# Mutating an antibody Fv against a methylated-DNA–[protein]-cysteine S-methyltransferase

The starting design is an antibody Fv modelled against a methylated-DNA–[protein]-cysteine S-methyltransferase from a mine drainage metagenome. All structures and binding outcomes here are computed, with no experimental measurements behind them.

Target sequence, possibly a single domain: MNHATPNFDTLCFDIMRTPVGPLRLIADDIGLRRICFEHDRHPRAEDGAGRHDAARLAAARTQLQQYFDGVRRDFDLPLHPLGTPFQLQVWNALRGIAHGTTISYAELAARIGNPAARRAVGAANGRNPLPIVVPCHRVIGRDGSLVGFGGGLEVKRTLLALEGNAAFALH

Starting Fv: VH: EVQLQQSGTVLARPGTSVKMSCKASGYTFTKSEMHWVKQRPGQGLEWIGSIIPRIGIANYKQKFKGKAKLTAVTSASTAYMEVNSLTNEDSAVYYCTRWDSITNVEYWGQGTLVTVSA VL: DIQMTQTTSSLSASLGDRVTIGCRASQDIRFIYNWYQQKPDGAVRLLIYYADKLASGVPSRFSGSGSGTHFSLTISNLEQEDIGTYFCHQDGYLTETFGSGTKLEIK

Co-folded model of the target and the binder:
């Protein structure tokens, strides 16, 4: 096998307007690969790639719309996040954080069986390729501080407010 | 069918405030943000801001921060915009708009004319 | 805030002409820009969304193109009902921006 560069030929994307700004949704033949905010702190090579294909992203668009509408709490979508084994472990653990709740970075580290890895877990959390669907926004500091988020702290605050967290609602 | 029904023409004095409404029907009001657009006579369109009705969070163009205030009453399916400290520069038609992100169809209210005169 | 620049404020053309209206964004908004038409009576409608997608009910003689910071709307085979003002628009950011408009007249 001689391939030296990534092949993006199977990528499709769609764009949806949301209360947190436009989202670019990117999928391949396996599943959803990326959800991009307008200002993404950790961009990836595939973020500008793919053909526009709303039908291929229809399930993701529908479920995200239901989430923003307040009628969906959990996602049922095929996902294909790419990352290191450690990153995949962290992102998989994020899926267990219930809608409307939060945990600390220390608790996330404990959930993956590595309580000493708080800082590495935080870095992996911030590089989540599938925010919202994989709920990295539900991880906050022990003191309630937002710390960081790939789409910026304003987006993180809005997502927590949409989930009913009174500490982040603006009235 | 989706309709955005806006409140009627306002004649206002400089230095006062006006609060206009946009009543939504034909869809679940809390499912979309509401946007507001200004157009002065003979001028172009200006985006003012948007509001998320379910949680009350609004975003504004910098020019309109402190000048416009967006609110929503979900039980009445109505969005509001208040424009304060009125001057002649605020004389305009104000539109509410909603984009359906599933169908990519955009709906506009009929506009509210505000005239500010001494 | 993103600036959207339409340097041509008015344009005069003949029936049947091919007309191109340009727009420039102050920074890369990629694929997330739109074109609007305002008729002389004030009615506003979406013509093109996401750079090149034709909105429902819009005649196929309208098309959009461009990328990065340079965009255009083309009207092939100009018709009388195409009189109006054309605005470019970006919604690639949470705060949106319209261009200043290009008024199209039939000579």
């Amino acid at each position: 096998m001689n391939h030296a560069t990534p092949n993006f030929d199977t990528l499709c994307f769609d764009i949806m307007r949301t209360p947190v700004g436009p989202l670019r949704l990117i999928a391949d033949d396996i599943g959803l690969r990326r959800i991009c905010f307008e200002h993404d702190r950790h961009p990836r090579a595939e973020d500008g790639a793919g053909r526009h294909d709303a039908a291929r992203l229809a399930a993701a668009r529908t479920q995200l719309q239901q989430y923003f509408d307040g009628v969906r709490r959990d996602f049922d979508l095929p996902l294909h996040p790419l990352g290191t084994p450690f990153q995949l472990q962290v992102w998989n653990a994020l899926r267990g954080i219930a809608h409307g709740t939060t945990i600390s970075y220390a608790e996330l580290a404990a959930r993956i069986g590595n309580p000493a890895a708080r800082r590495a877990v935080g870095a992996a959390n911030g590089r989540n390729p599938l925010p919202i669907v994989v709920p990295c926004h539900r991880v906050i500091g022990r003191d309630g501080s937002l710390v960081g988020f790939g789409g910026g702290l304003e987006v993180k605050r809005t997502l927590l407010a949409l989930e009913g967290n009174a500490a982040f609602a603006l009235h | 069918e989706v309709q955005l029904q806006q409140s009627g023409t306002v004649l206002a004095r400089p230095g006062t405030s006006v609060k206009m409404s946009c009543k939504a029907s034909g869809y679940t009001f809390t499912k979309s943000e509401m946007h507001w657009v200004k157009q002065r006579p003979g001028q172009g369109l200006e985006w003012i801001g948007s509001i998320i009705p379910r949680i009350g969070i609004a975003n504004y163009k910098q020019k309109f921060k402190g000048k416009a205030k967006l609110t929503a009453v979900t039980s009445a399916s109505t969005a509001y915009m208040e424009v304060n400290s009125l001057t002649n520069e605020d004389s305009a038609v104000y539109y509410c708009t909603r984009w359906d992100s599933i169908t990519n169809v955009e709906y506009w209210g009929q506009g509210t004319l505000v005239t500010v005169s001494a | 805030d993103i600036q959207m620049t339409q340097t041509t404020s008015s344009l005069s053309a003949s029936l049947g002409d091919r007309v191109t209206i340009g727009c420039r964004a102050s920074q890369d908004i990629r694929f997330i820009y739109n074109w609007y038409q305002q008729k002389p009576d004030g009615a506003v409608r979406l013509l093109i969304y996401y750079a090149d997608k034709l909105a429902s009910g819009v005649p196929s003689r309208f098309s959009g193109s461009g990328s990065g910071t340079h965009f255009s709307l083309t009207i092939s085979n100009l018709e009388q009902e195409d009189i109006g003002t054309y605005f470019c628009h970006q919604d690639g950011y949470l705060t949106e921006t319209f261009g200043s408009g290009t008024k199209l007249e039939i000579k």

Numbering runs sequentially along each chain. Target Arg17, on a strand, meets heavy-chain Trp99 and forms salt bridges with heavy-chain Glu106 and light-chain Asp91 and Glu96. CDR-H2 lies against target Pro19 and the helical residues Phe68, Ala161 and Leu162. The light chain covers target Ile15 and the Glu38–His39 loop.

Each step is compared with the parent, the best design so far.

## Step 1: light-chain Ile32Leu and Tyr93Leu

Light-chain Ile32 (CDR-L1) rests on target Ile15, and Tyr93 (CDR-L3) on target Glu38 and His39. The pair of mutations is predicted to be beneficial and gives a new parent. Leu32 additionally reaches target Pro22 and Glu38. Leu93 contacts target Phe37 and Val155, and its backbone hydrogen-bonds to Gly21 and Glu38. Better nonpolar fit at either position could explain the gain.

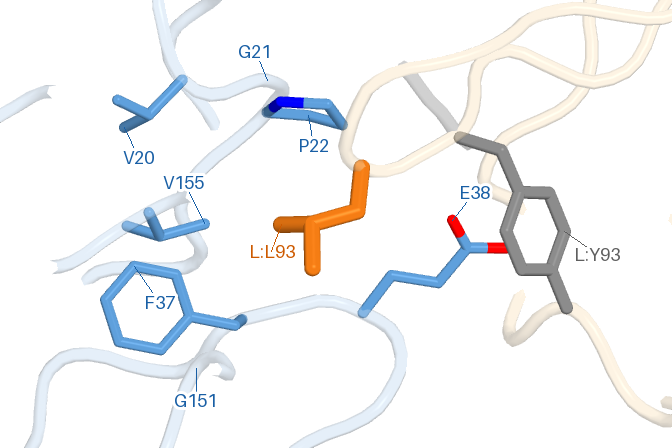
Light-chain Tyr93Leu near target Gly21, Phe37, Glu38 and Val155, with the old side chain gray, the new one orange and the target blue. Only one of the repeated predictions is pictured each time, with dashes for its possible hydrogen bonds; some don't hold up in repeat predictions, and the text doesn't count them.

## Step 2: heavy-chain Asn104Ile, light-chain Leu93Ala

Heavy-chain Asn104 (CDR-H3) grazes target Arg61, while light-chain Leu93 holds the contacts just described. Computed binding is essentially unchanged, so the parent stays. Ile104 has no stable contact, and Ala93 only brushes target Pro22 and Glu38. New heavy-chain packing on target Pro19 and Thr158 may offset the losses.

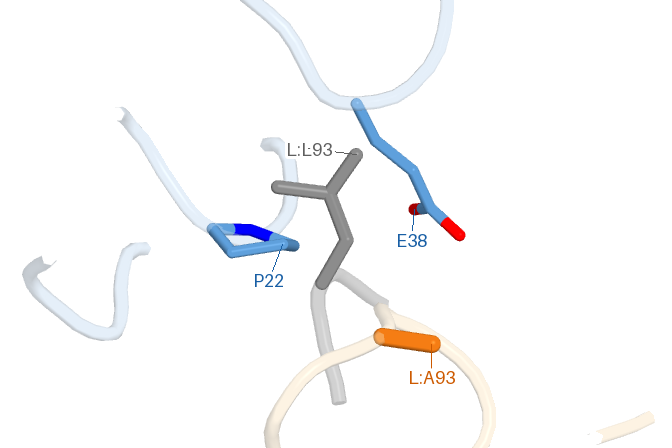
Light-chain Leu93Ala beside target Pro22 and Glu38, with the parent overlaid on the new pose.

## Step 3: heavy-chain Arg54Ala and Ile55Val

In CDR-H2, Arg54 hydrogen-bonds to the backbone of target Phe68 and Leu162, and Ile55 lies on target Ala161 and Leu162. Computed binding drops sharply, and the variant is discarded. It cannot be placed reliably on the target. Shortening both side chains plausibly removes a polar anchor and its neighboring nonpolar support.

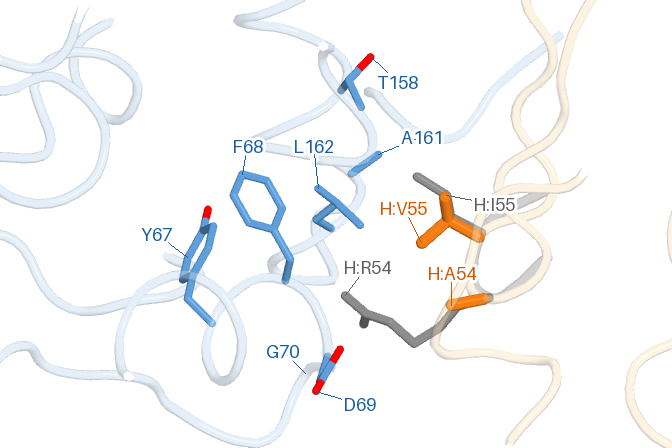
Heavy-chain Arg54Ala and Ile55Val overlaid on the parent's pose, near target Phe68, Ala161 and Leu162.

## Step 4: heavy-chain Ser101Asn, light-chain Thr95Lys

Heavy-chain Ser101 (CDR-H3) touches target Arg17 and hydrogen-bonds to Arg61 and Gln65. Light-chain Thr95 (CDR-L3) has no lasting contact. Computed binding goes up, and this becomes the parent. Asn101 keeps those bonds and adds one to the target's Arg17 backbone, while Lys95 packs against and hydrogen-bonds to target His39. Either longer side chain may be responsible.

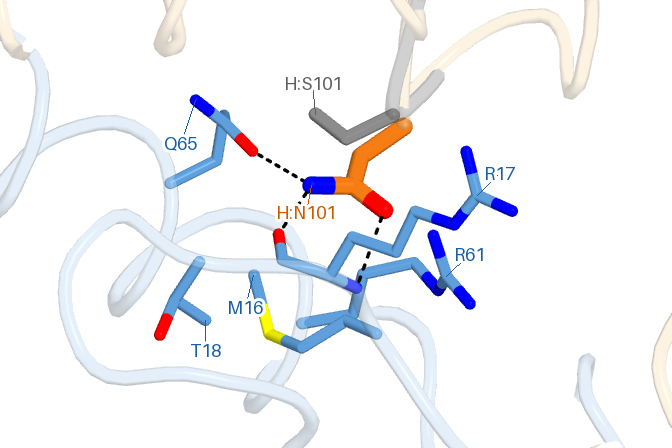
Heavy-chain Ser101Asn among target Arg17, Arg61 and Gln65.

## Step 5: heavy-chain Glu106Ile, light-chain Gly92Lys

Heavy-chain Glu106 (CDR-H3) pairs with target Arg17, and light-chain Gly92 (CDR-L3) skims target Pro22 and Glu38. The change is predicted to be deleterious and is dropped. Lys92 gains a salt bridge to target Glu38, but Ile106 disengages and light-chain Leu93 loses its backbone bond to Glu38. The new ion pair apparently does not repay these losses.

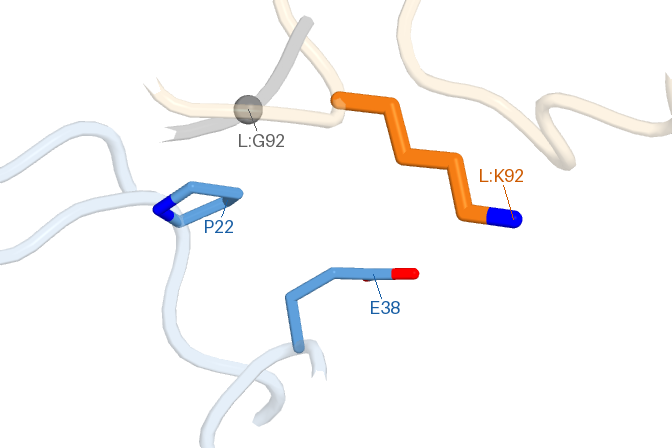
Light-chain Gly92Lys beside target Pro22 and Glu38.

## Step 6: heavy-chain Asn101Ser, light-chain Ile29Ser

Heavy-chain Asn101, which bonds to target Arg17, Arg61 and Gln65, reverts to serine. Light-chain Ile29 (CDR-L1) has no steady partner on the target. Computed binding rises, and both mutations carry forward. Ser101 keeps the bonds to target Arg17 and Arg61 but loses Gln65, and Ser29 stays off the interface. The contacts do not explain the gain.

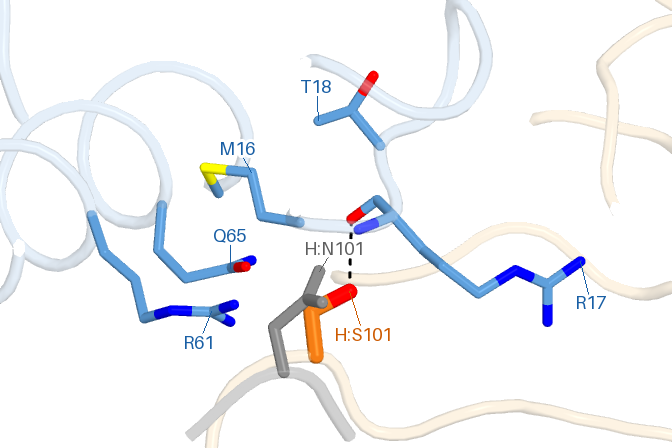
Heavy-chain Asn101Ser with target Arg17, Arg61 and Gln65.

## Step 7: heavy-chain Arg54Asp and Ile55Leu

Arg54 again starts on the backbone of target Phe68 and Leu162, with Ile55 on target Ala161 and Leu162. This pair is predicted to be strongly deleterious, and the parent stands. No dependable pose emerges. Aspartate cannot donate hydrogen bonds to backbone carbonyls, a likely cause, though leucine's different branching may contribute.

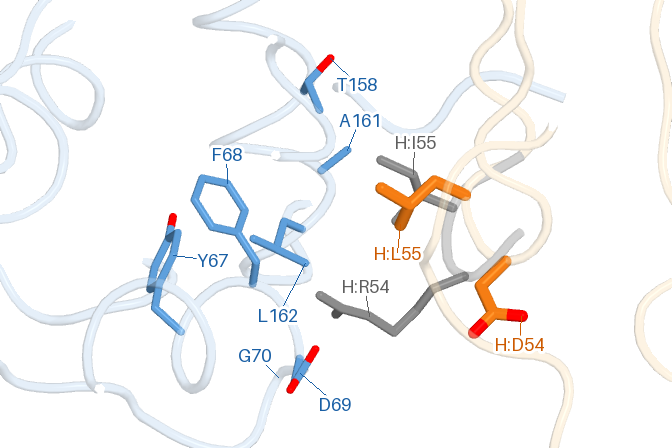
Heavy-chain Arg54Asp and Ile55Leu near target Phe68, Ala161 and Leu162.

## Step 8: heavy-chain His35Tyr, light-chain Lys53Tyr

Heavy-chain His35 (CDR-H1) just reaches target Arg17, and light-chain Lys53 (CDR-L2) leans on target His52. The predicted effect is neutral, and neither mutation is kept. Tyr53 adds a hydrogen bond to target His52, while Tyr35 remains marginal. Light-chain Glu96 loses its salt bridge to target Arg17, perhaps cancelling any gain.

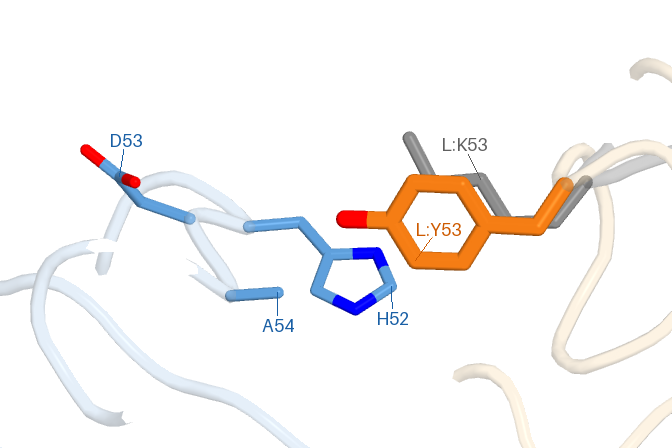
Light-chain Lys53Tyr next to target His52.

## Step 9: heavy-chain Asn59Arg and Trp99Glu

Asn59 (CDR-H2) lightly touches target Glu154, and Trp99 (CDR-H3) lies against target Arg17. Computed binding goes down, leaving the parent in place. Arg59 hydrogen-bonds to target Thr158 and the Pro19 backbone. Glu99 forms a salt bridge with target Arg17, but light-chain Glu96 loses its own. This arginine may be better served by an aromatic face than by another acid.

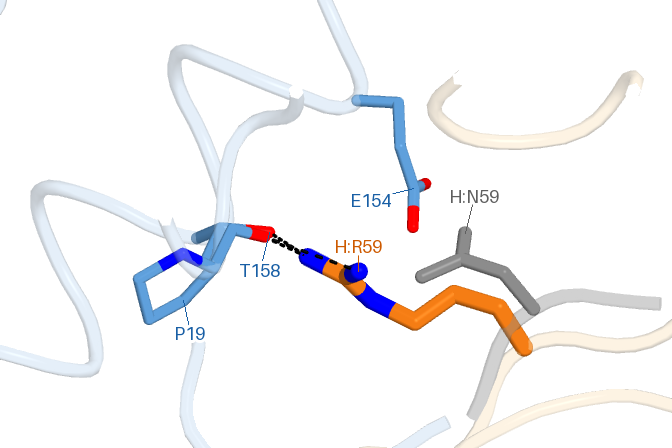
Heavy-chain Asn59Arg near target Pro19, Glu154 and Thr158.

## Step 10: heavy-chain His35Ile, light-chain Lys95Leu

Heavy-chain His35 borders target Arg17, while light-chain Lys95 hydrogen-bonds to target His39. The mutations are predicted to be deleterious and are set aside. Ile35 still only grazes the arginine. Leu95 packs on target Glu38 and His39 and bonds to Glu38 through its backbone, but the His39 hydrogen bond is gone. Losing polarity at either site may be the cost.

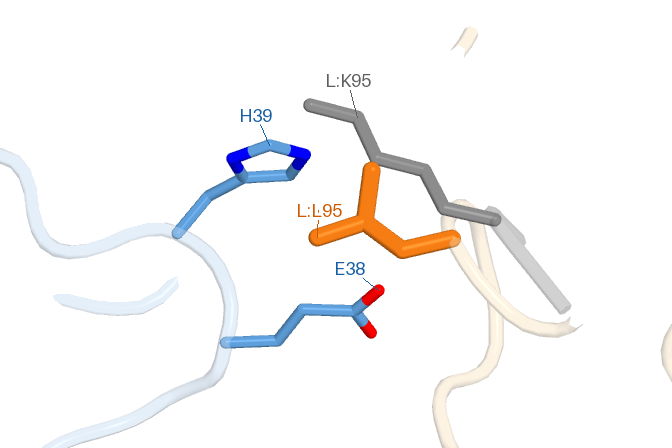
Light-chain Lys95Leu against target Glu38 and His39.

## Step 11: heavy-chain Ile57Thr, light-chain Leu93Phe

Heavy-chain Ile57 (CDR-H2) sits loosely by target Thr158 and Ala161. Light-chain Leu93 touches target Val20 and bonds through its backbone to Glu38. Up goes computed binding, making this the parent. Phe93 gives up that bond but spreads across target Val20, Gly21, Glu154 and Val155, while Thr57 remains peripheral. The ring plausibly suits this largely nonpolar patch between loop and helix, though its contribution is not isolated.

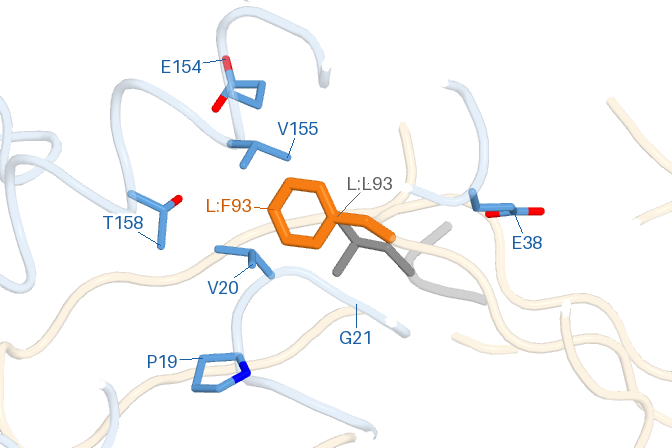
Light-chain Leu93Phe among target Val20, Gly21, Glu154 and Val155.

## Step 12: heavy-chain Arg54Lys, light-chain Asp91Gln

Heavy-chain Arg54 now bonds to the target's Phe68 backbone and packs on Asp69 and Gly70. Light-chain Asp91 (CDR-L3) pairs with target Arg17 and touches Pro22. Computed binding falls steeply, and the parent is retained. Lys54 makes only glancing contacts, and Gln91 touches target Arg17 without a salt bridge. Positive charge alone seems not to reproduce arginine's hydrogen bonding, but the lost ion pair could matter as much.

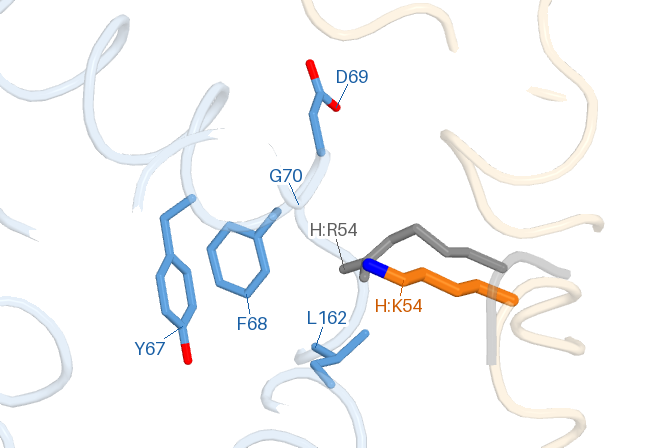
Heavy-chain Arg54Lys near target Phe68, Asp69, Gly70 and Leu162.

## Step 13: heavy-chain Arg54Phe, light-chain Phe93Tyr

Heavy-chain Arg54 holds the backbone of target Phe68, and light-chain Phe93 covers the target's Val20–Val155 patch. The prediction is strongly deleterious, so both mutations are dropped. Phe54 packs on target Gly70 and Leu162 without a hydrogen bond. Tyr93 keeps most of its packing, trading target Glu154 for a backbone bond to Glu38. Position 54 looks the likelier source of the loss.

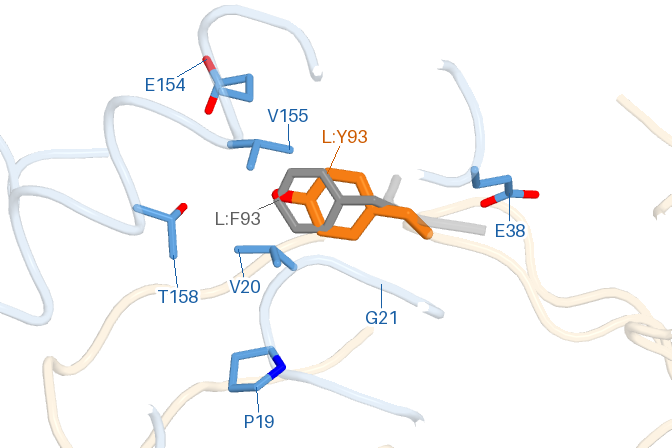
Light-chain Phe93Tyr with target Val20, Gly21, Glu38 and Val155.

## Step 14: heavy-chain Thr57Trp and Ser101Asp

Thr57 skirts target Arg157, Ala161 and Ala169, and the Ser101 backbone bonds to target Arg61. A large fall in computed binding rules this variant out. Its pose is too uncertain to read contacts from. Tryptophan may crowd the target helix, or aspartate may be unwelcome so near the other acids around target Arg17.

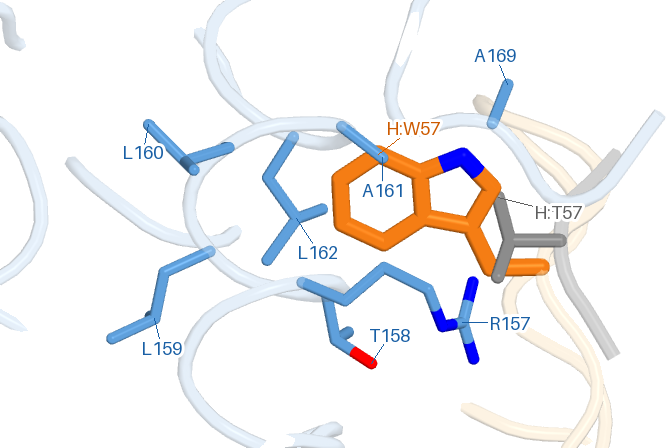
Heavy-chain Thr57Trp overlaid on the parent's pose, near target Arg157, Ala161 and Ala169.

## Step 15: heavy-chain Trp99Asp and Ser101Thr

Trp99 covers target Arg17, with Ser101 bonded to target Arg61. These mutations are predicted to be highly deleterious and are not kept. Asp99 forms a salt bridge to target Arg17. Thr101 touches that arginine and bonds to target Gln65, but loses Arg61. As in step 9, an acid seems a poor substitute for the indole ring, although threonine may add to the penalty.

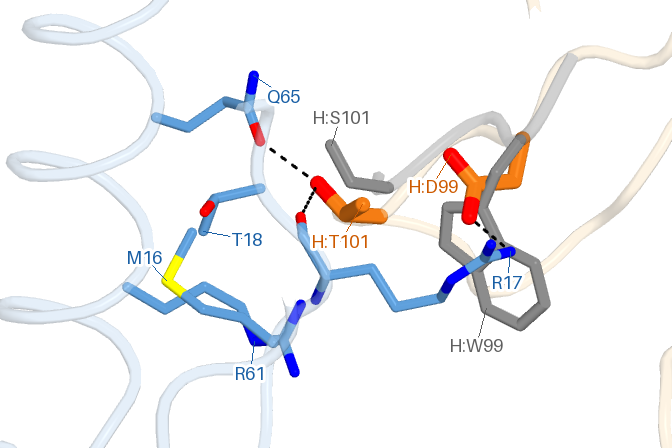
Heavy-chain Trp99Asp and Ser101Thr near target Arg17, Arg61 and Gln65.

## Step 16: heavy-chain Arg54Phe, light-chain Tyr50Thr

Heavy-chain Arg54 bonds to target Phe68, and light-chain Tyr50 (CDR-L2) rests on target Ile15. Computed binding goes down heavily, and the parent remains. The model finds no trustworthy placement. Removing a hydrogen-bond donor from one chain and an aromatic contact from the other probably loosens both sides of the interface.

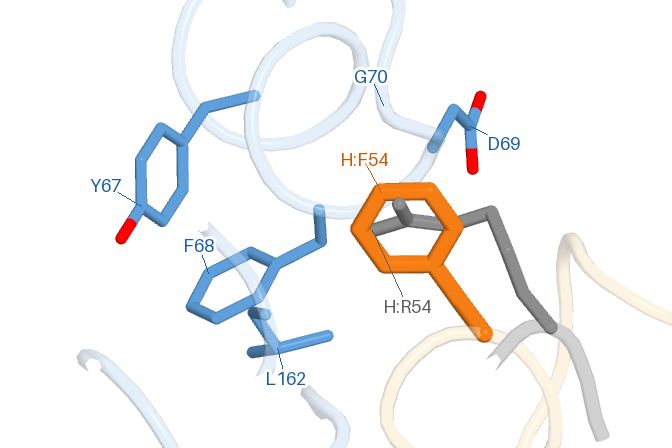
Heavy-chain Arg54Phe overlaid on the parent's pose, near target Phe68, Asp69 and Gly70.

## Step 17: heavy-chain Ile52Val, light-chain Lys95Arg

Heavy-chain Ile52 (CDR-H2) contacts target Pro19, and light-chain Lys95 contacts target His39. The pair is predicted to be neutral and is not adopted. Both contacts survive, as might be expected of conservative swaps. Arg95 adds a salt bridge to target Glu38 with no evident net benefit.

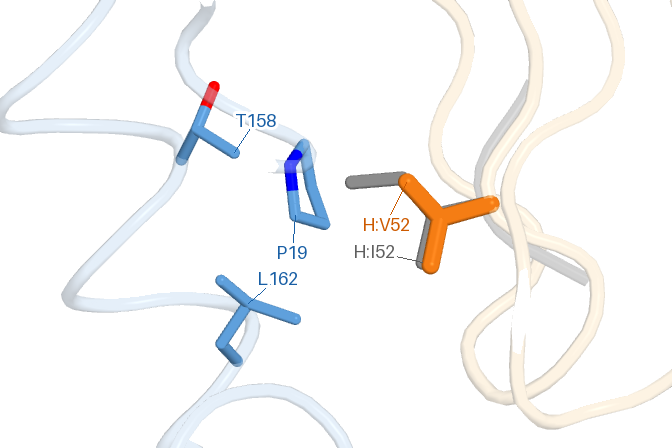
Heavy-chain Ile52Val near target Pro19, Thr158 and Leu162.

## The resulting design

The step 11 design is the best overall: VH: EVQLQQSGTVLARPGTSVKMSCKASGYTFTKSEMHWVKQRPGQGLEWIGSIIPRIGTANYKQKFKGKAKLTAVTSASTAYMEVNSLTNEDSAVYYCTRWDSITNVEYWGQGTLVTVSA VL: DIQMTQTTSSLSASLGDRVTIGCRASQDSRFLYNWYQQKPDGAVRLLIYYADKLASGVPSRFSGSGSGTHFSLTISNLEQEDIGTYFCHQDGFLKETFGSGTKLEIK

It carries heavy-chain Ile57Thr and light-chain Ile29Ser, Ile32Leu, Tyr93Phe and Thr95Lys. Its predicted binding is far better than the start's, with moderate confidence in the modelled interface.

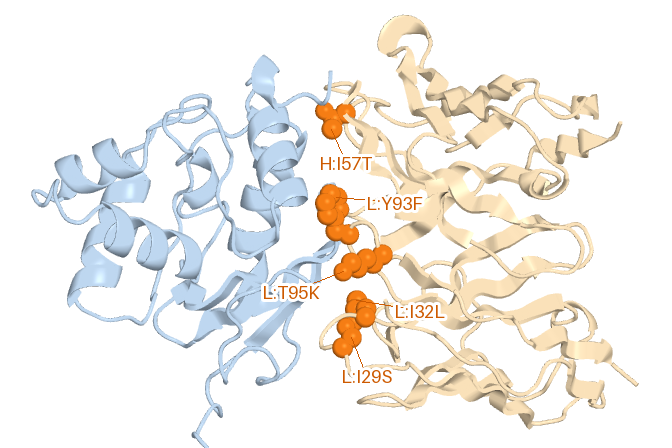
The final complex, with the target pale blue, the binder pale orange and side chains that differ from the start as orange spheres.

## What this target wants

Because mutations come in pairs, these preferences are inferences. The predictions favor arginine at heavy-chain 54, bonded to the target's Phe68 backbone: every variant replacing it fares far worse. Around target Arg17, they favor heavy-chain Trp99 together with acids at heavy-chain 106 and light-chain 91. Serine suffices at heavy-chain 101, whose backbone meets target Arg61.

The favored packing puts isoleucine or valine at heavy-chain 52 on target Pro19, and heavy-chain Ile55 on target Ala161 and Leu162. Light-chain Phe31, Leu32 and Tyr50 cover target Ile15. Light-chain Phe93 fits the target's Val20–Val155 patch, although alanine is tolerated there in an earlier parent. Lysine or arginine at light-chain 95 suits target Glu38 and His39.

The predictions argue against acids at heavy-chain 99 and, more tentatively, against tryptophan at heavy-chain 57 or aspartate at heavy-chain 101. They also discourage giving up an established contact with target Arg17 for a new salt bridge, since no such trade improves computed binding.